# Fitting a two-helix minibinder to a baseplate protein

A tryptophan, with its broad double ring, juts from a helix near the start of the target chain, in a site made of helices and short loops. The target is a baseplate J/gp47 family protein from Vibrionaceae, possibly just one domain of it. The binder has 64 residues in two helices.

Target sequence: MTDIPKPNFTELADKAGLPLEASEWKATLKEEARKQGSTIANDSQYSPFWRLIETMVIGPTVWLVNRFLVGYVLPNMFVATAKDKWLDLWAWQFNVKRKPSTKAAGQVVIHRAAKQGPAIVVPKGTVIQTDPINGTVYRVILSQDTTLQEHEASTVGKVEAEHEGAAFNLGEGYFHVLTTAVPGISRAVNT

Starting binder: SRIERVFRRAREFSDFALRDYLRAIRDLDELFASGDGSREEAVRILERYRRELERKFAELERSL

The two are predicted to dock like this:
Amino acid sequence: MTDIPKPNFTELADKAGLPLEASEWKATLKEEARKQGSTIANDSQYSPFWRLIETMVIGPTVWLVNRFLVGYVLPNMFVATAKDKWLDLWAWQFNVKRKPSTKAAGQVVIHRAAKQGPAIVVPKGTVIQTDPINGTVYRVILSQDTTLQEHEASTVGKVEAEHEGAAFNLGEGYFHVLTTAVPGISRAVNT
Amino acid sequence: SRIERVFRRAREFSDFALRDYLRAIRDLDELFASGDGSREEAVRILERYRRELERKFAELERSL
């Protein structure tokens, strides 16, 4: 099977100085707002309004920028698979909203406290959470019993977000706080 | 090239959006400085600026 060329949209966008991610847009907007003396940009009590700005303005703007790319570049290139965010941008353009219908899923690495010991079962329902992020704590829940075998220093457990939505798609290491002690376990951290 | 023109239009939209959002933030600052600001009023301000972005998007799209 001949390799299909990957779209170089990110490289082209970087060359043009065009931010493609909401986080890049948010950082730029916050910095410029700080330069103009905005109270909202400089005071953490207004973090709920930054969520409104992200949802109603920054997200749609990033998606509209990507819509130019998908709608007018993609037909001139072979593309093996469109990423989910490109599909969301197409749905948004045609007033078809993609609703999050499931909880985010992921993995955590669970570590033994001792170098060796008996097998440890980490029960389904064990909660791993973040430190507060802008005053909000996010939790993921172990979706099934996970066994750390007798000679394993660590194992991988499957987790599911406490609530529906993409807000739980955080980077590596954000979920690291065990809310209930599990005997024999020193830490759990997402990947 | 046609691809370069698409990226240039996307950059023009992004630049417009940045200026538009900075105005939105200024209006929100004024709203909350008055002491009477509400979430509903903040949403109306953001919706107004979002509609301006959508009009600008359509304008730039037609110019492709």

Every structure and outcome here is a computer prediction, and none is a laboratory measurement. Each design makes replacements in the baseline, the best binder so far, and is compared with it.

## 1. Positions 17, 29, 39 and 54

What happens when the binder takes A17->Y and D29->W in helix 1, with R39->F and E54->R in helix 2? It is predicted to bind more weakly. Neither the starting binder nor this more aromatic version has a reliable placement on the target, so contacts cannot explain the drop.

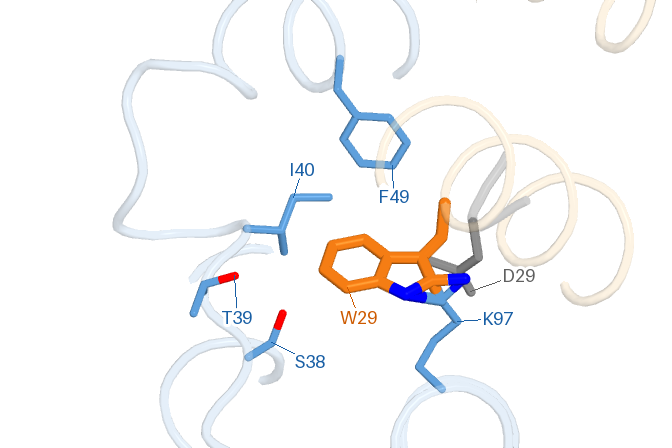
D29->W near target S38, T39, I40 and F49, with the old binder laid onto the new pose, the old side chain gray, the new one orange and target residues blue. Each close-up shows one of several predicted models, with close polar atoms joined by dashes; some don't hold up in repeat predictions, and the text doesn't count them.

## 2. Position 32

Does F32->V, late in the binder's first helix, make a difference? It is predicted to be neutral, and the baseline stays. A large ring becomes a small branched side chain, but the binder's position is uncertain with either.

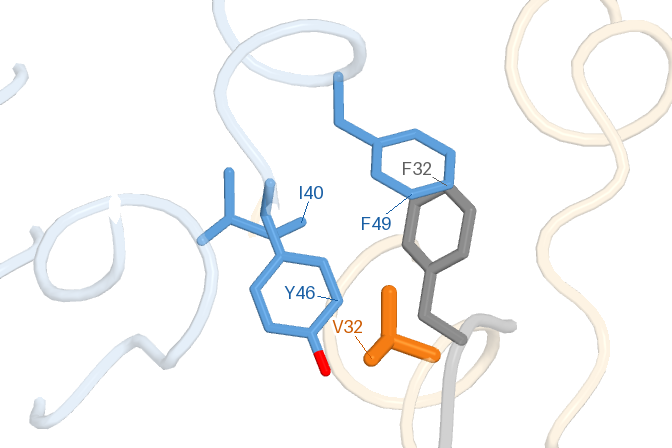
F32->V beside target I40, Y46 and F49.

## 3. Positions 11, 26, 60 and 61

How does the binder fare with R11->K and R26->Y in helix 1, plus L60->N and E61->V in helix 2? It comes out behind in the prediction. Charge and polarity shift on both helices, and without a trustworthy pose no single replacement can be blamed.

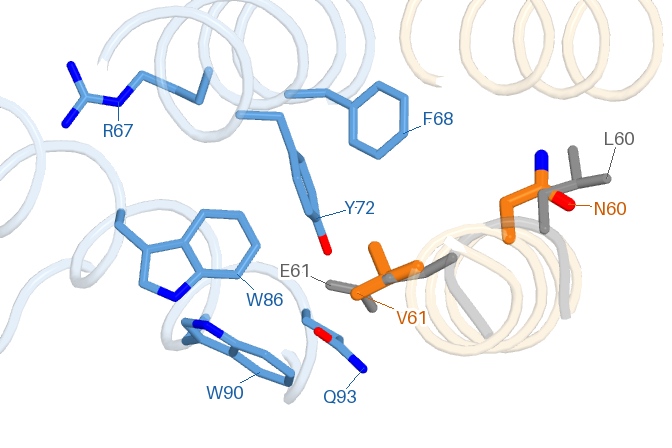
E61->V and L60->N with target R67, F68 and Y72.

## 4. Position 7

What does F7->Y do early in the binder's first helix? Predicted affinity falls. The only addition is a hydroxyl, which can be costly to bury, though the placement is too uncertain to show whether that happens here.

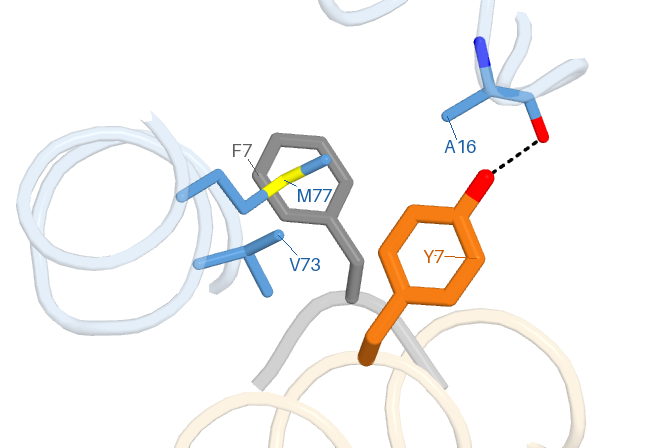
F7->Y near target A16, V73 and M77, with the old binder laid onto the new pose.

## 5. Positions 7, 25, 60 and 64

What follows from F7->M and I25->V in helix 1, with L60->Y and L64->R at the binder's far end? The set is predicted to be deleterious. Four nonpolar side chains change shape or polarity, and there are still no dependable contacts to interpret.

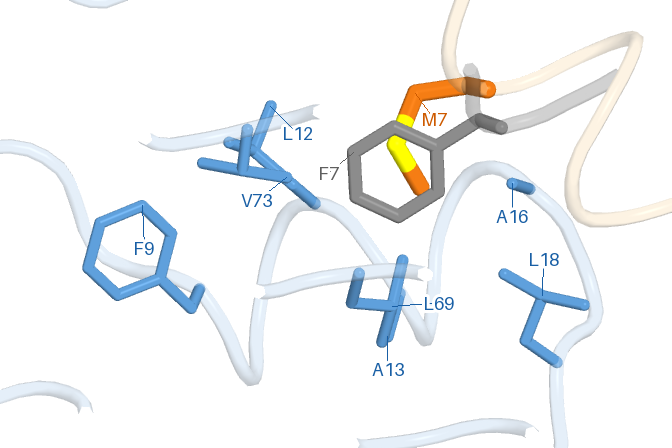
F7->M among target F9, L12, A16, L18, L69 and V73.

## 6. Position 32 with a charge

How does F32->R in the binder's first helix compare? Predicted affinity is about unchanged, and the baseline stays. Valine and arginine both match phenylalanine here, but that says little about the position while the binder has no settled pose.

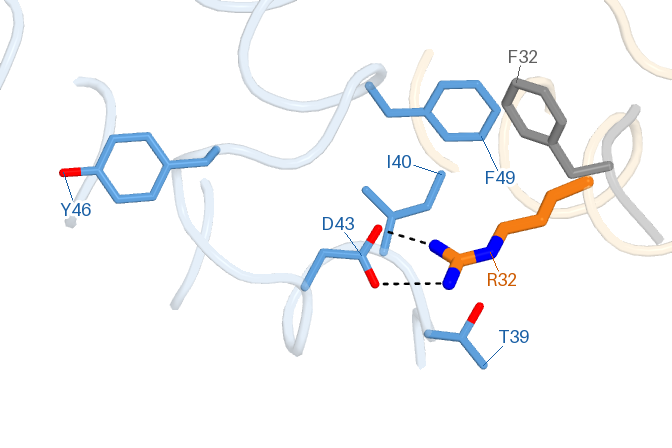
F32->R near target T39, I40, D43, Y46 and F49.

## 7. Positions 13, 22, 26 and 60

What is the effect of F13->Y, L22->N and R26->H in helix 1, with L60->I in helix 2? The binder is predicted to bind more weakly. The first two make nonpolar positions more polar, but the unresolved interface leaves the cause open.

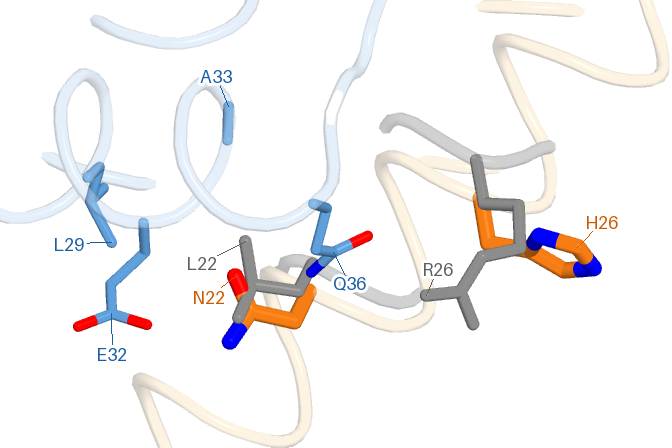
L22->N and R26->H beside target L29, E32, A33 and Q36.

## 8. Position 42

What happens with A42->L, early in the binder's second helix? The design comes out behind in the prediction. Leucine offers more nonpolar surface and needs more room, though no reliable pose shows whether crowding is responsible.

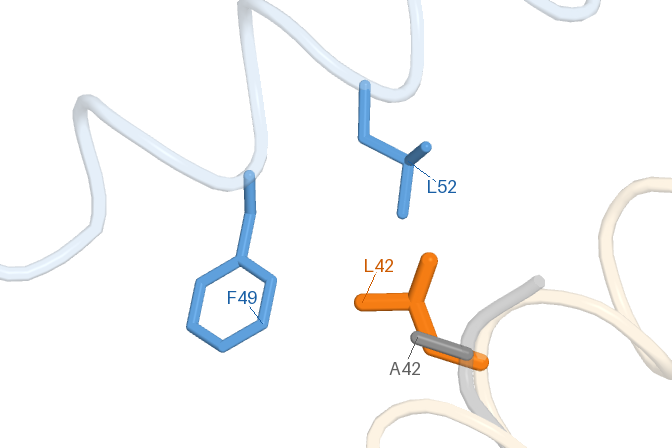
A42->L next to target F49 and L52.

## 9. Position 29

How does the binder respond to D29->G in helix 1? Predicted affinity falls. Glycine removes a hydrogen-bonding carboxylate and tends to loosen a helix. Either could matter, but the placement remains doubtful.

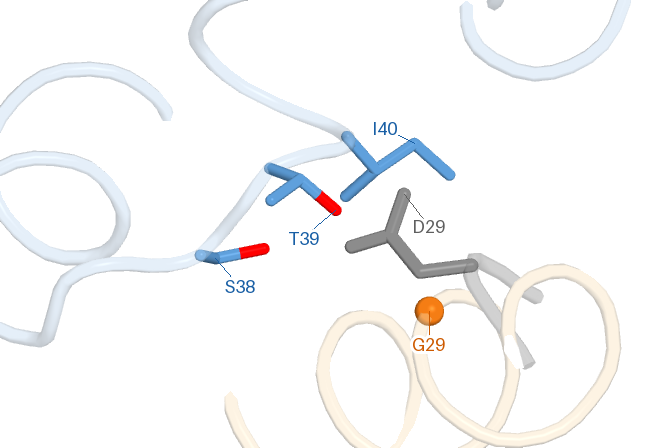
D29->G beside target S38, T39 and I40.

## 10. Position 21

What does Y21->N do in the middle of the binder's first helix? The design is predicted to bind far more tightly and becomes the baseline.

The binder now has a well-defined pose. Its N21 hydrogen-bonds to target W25 and rests against target L29 and V57. The compact amide can accept a hydrogen bond from a tryptophan's ring NH, and the larger tyrosine may have kept the helix from seating. This replacement stands alone, so the gain belongs to it.

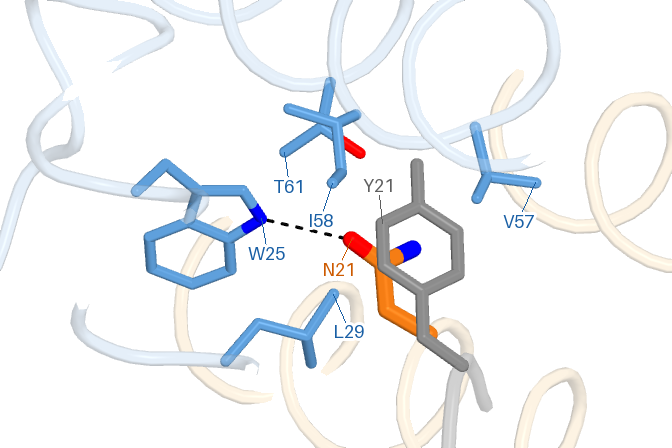
Y21->N among target W25, L29, V57, I58 and T61.

## 11. Positions 22, 57 and 60

What comes of L22->F in helix 1, with F57->M and L60->M in helix 2? Predicted affinity falls sharply, and the defined pose is lost.

In the baseline, binder L22 lies against target L29, E32 and A33. Binder F57 meets target L64 and F68, and binder L60 also meets F68. All three replacements stay nonpolar, which suggests that shape matters in at least one of these places.

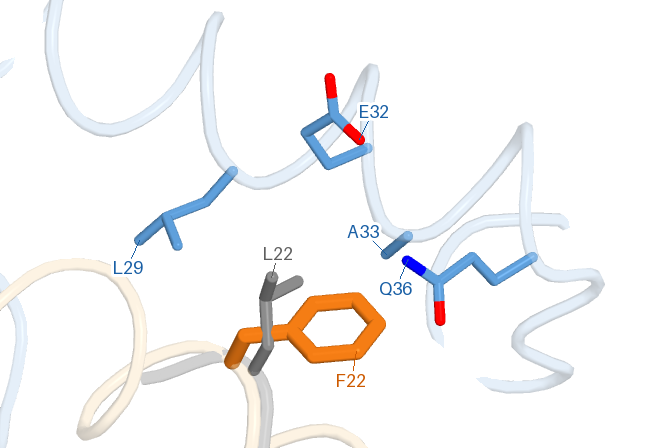
L22->F against target L29, E32, A33 and Q36.

## 12. Positions 8, 23 and 54

How do R8->E and R23->E in helix 1 work with E54->Y in helix 2? The design is predicted to bind more tightly, and all three enter the baseline.

Binder positions 8 and 23 have no lasting target contact before or after. Binder E54 only grazed target L64, whereas Y54 lies against P60 and L64, nonpolar residues that plausibly suit a ring better than a carboxylate. Binder R50 also gains target M56, while binder I25 and A42 lose target L29 and F49, respectively. The tyrosine is an appealing explanation, but the two charge reversals may contribute.

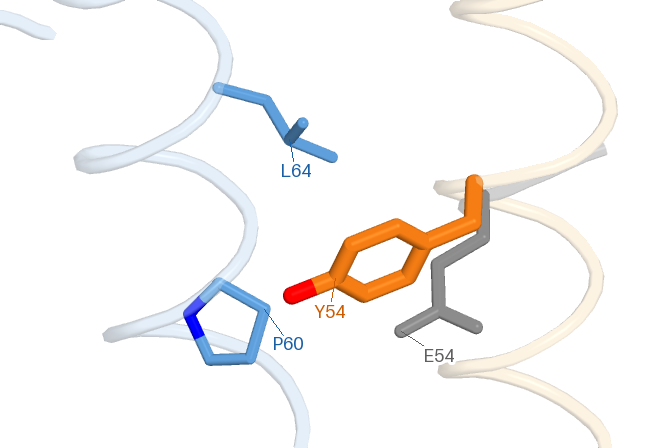
E54->Y beside target P60 and L64.

## 13. Positions 3, 6 and 46

What happens with I3->E and V6->I in helix 1 and L46->H in helix 2? The design comes out far behind in the prediction, with no reliable pose.

Binder I3 had touched target N76, and binder V6 target Y72 and V73. Binder L46 had nestled among target L52, I53, M56 and V57. A polar histidine seems ill suited to that oily patch, although its effect is not isolated.

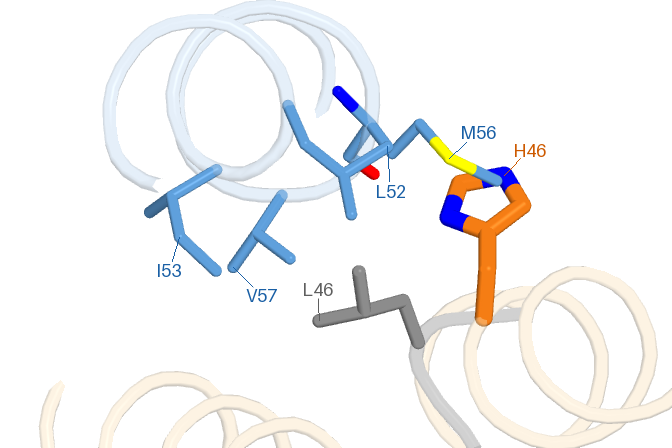
L46->H among target L52, I53, M56 and V57.

## 14. Position 46

What does L46->V do by itself in the binder's second helix? It is predicted to be deleterious. Valine keeps target L52 and M56 but loses I53 and V57, while binder I25 picks up target I53. Being nonpolar is apparently not enough here, and leucine's extra reach probably fills the patch better.

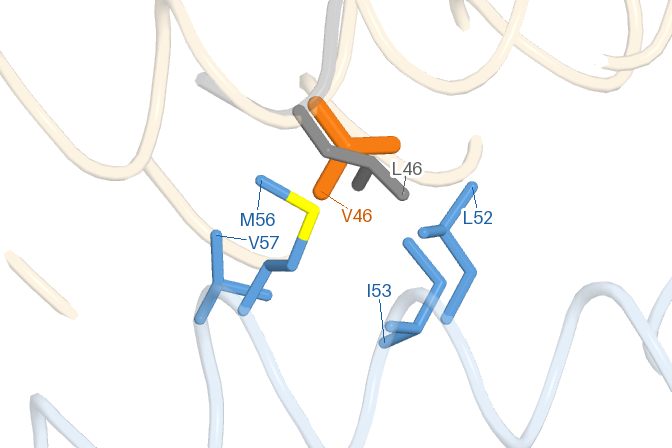
L46->V with target L52, I53, M56 and V57.

## 15. Positions 3, 22 and 57

How does the binder fare with I3->V and L22->P in helix 1 and F57->G in helix 2? It is predicted to bind much more weakly, and its placement becomes uncertain.

The replacements alter binder residues that touched target N76 (I3), L29, E32 and A33 (L22), and L64, R67 and F68 (F57). Proline interrupts a helix's backbone hydrogen bonds and glycine adds flexibility, so the fold itself may suffer.

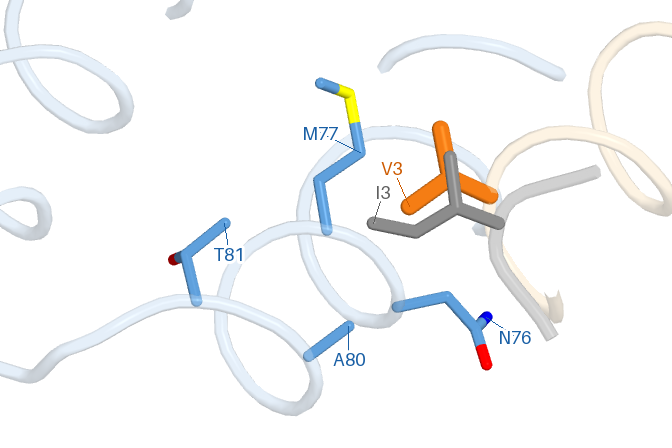
I3->V near target N76, M77, A80 and T81, with the variant laid onto the earlier design's pose.

## 16. Positions 9, 18, 53 and 61

What follows from R9->M and L18->R in helix 1, with L53->W and E61->D in helix 2? Predicted affinity falls steeply, and no dependable pose remains.

Binder R9 had touched target F68, binder L18 target W25, and binder L53 target V57. Binder E61 had hydrogen-bonded to target Y72. A charge beside the target's tryptophan, extra bulk at binder position 53 or a shortened acid could each be responsible.

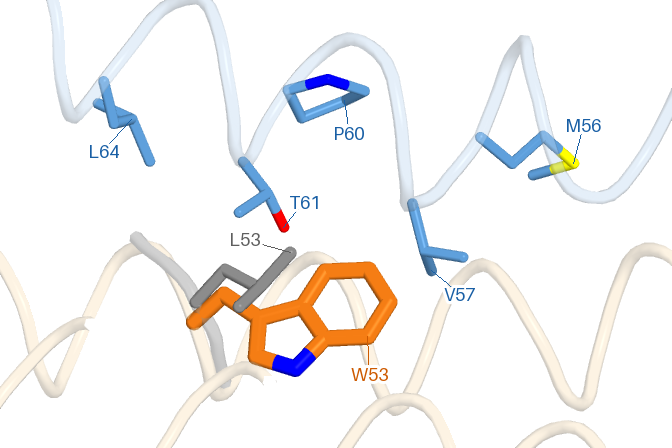
L53->W near target M56, V57, P60, T61 and L64, with the variant laid onto the earlier design's pose.

## 17. Positions 28, 46, 57 and 61

What is the result of L28->Q in helix 1, with L46->A, F57->Q and E61->V in helix 2? The design comes out far behind in the prediction, though it keeps a defined pose.

Binder Q28 retains target I40 and I53 and adds F49, but brings a polar amide among them. Binder A46 reaches only target M56, echoing the loss with valine. Binder Q57 keeps target L64 and F68, loses R67 and hydrogen-bonds to the L64 backbone. Binder V61 touches target F68 and Y72 but gives up the hydrogen bond to Y72. The new contacts apparently do not make up for poorer nonpolar packing.

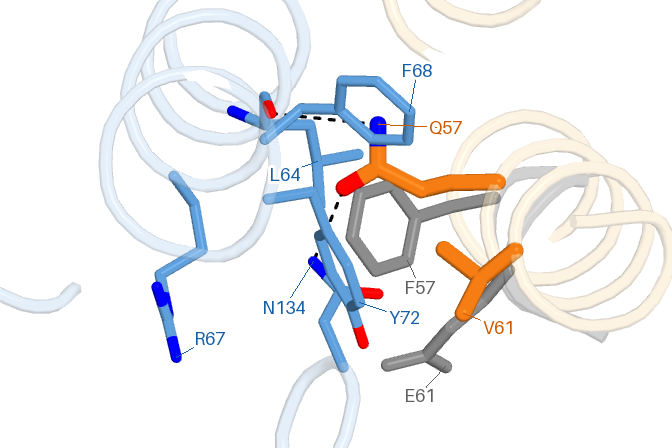
F57->Q and E61->V with target L64, R67, F68 and Y72.

## 18. Positions 3, 7, 37 and 57

What do I3->A and F7->I in helix 1, G37->Y in the connecting loop and F57->A in helix 2 do together? Predicted affinity rises, and all four are kept.

Binder position 3 moves from target N76 to Y72, and position 7 from target L12, L18 and V73 to F9. Binder R2 gains target Y72, and binder V6 swaps target V73 for L69, so smaller side chains may let this end of the helix reseat. Binder Y37 only brushes target Y46 and F49, which glycine did not steadily touch. Binder A57 still meets target L64 and F68 but loses R67.

Elsewhere, binder I25 regains target L29, binder L46 loses target V57, and binder N21 loses a hydrogen bond to target T61. No single replacement can claim the gain.

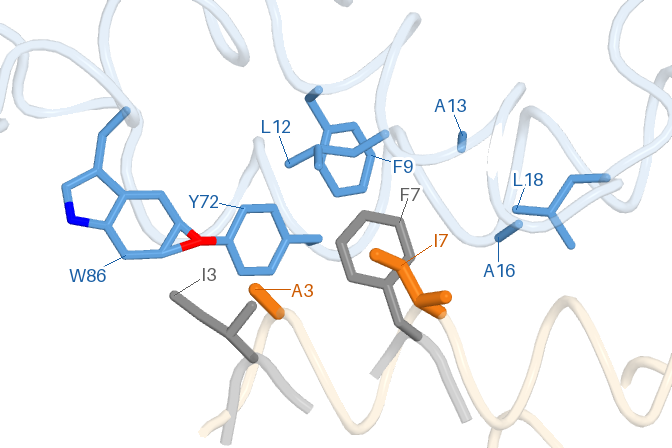
F7->I and I3->A with target F9, L12, A16, L18 and Y72.

## The overall best design

Design 18 is predicted to bind far more tightly than the starting binder, with a confidently modelled interface. It carries I3->A, F7->I, R8->E, Y21->N, R23->E, G37->Y, E54->Y and F57->A.

Final binder: SRAERVIERAREFSDFALRDNLEAIRDLDELFASGDYSREEAVRILERYRRELYRKAAELERSL

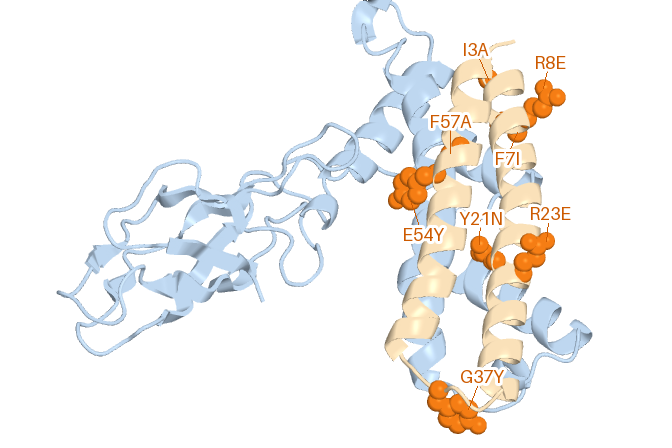
The whole final complex, with the target pale blue, the binder pale orange and side chains that differ from the start as orange spheres.

## What the predictions favor for this target

The clearest preferences are asparagine at binder position 21, hydrogen-bonding to target W25, and leucine at binder position 46, against target L52, I53 and M56. Single replacements support both.

Around them, the modelled interface is largely nonpolar. Binder L18 meets target W25, binder L22 and I25 cover target L29 and A33, and binder L28 and F32 share target I40. Binder F13, A57 and L60 gather around target F68, and binder Y54 covers target P60 and L64. Smaller nonpolar residues at binder positions 3, 7 and 57 do well as part of one set, so the ring at 57 appears dispensable.

Polar residues have specific partners. Binder D29 hydrogen-bonds to target S38 and the backbone of T39 and I40, binder R11 bonds to the backbone of target A16, and binder E61 forms a salt bridge with target R67.

The predictions argue against tyrosine at binder positions 7 and 21, leucine at 42, glycine at 29 and shortening L46, although only the last is compared between two defined poses. More tentatively, because the evidence comes from grouped replacements, they disfavor polar side chains in the nonpolar patches and proline or glycine within the helices.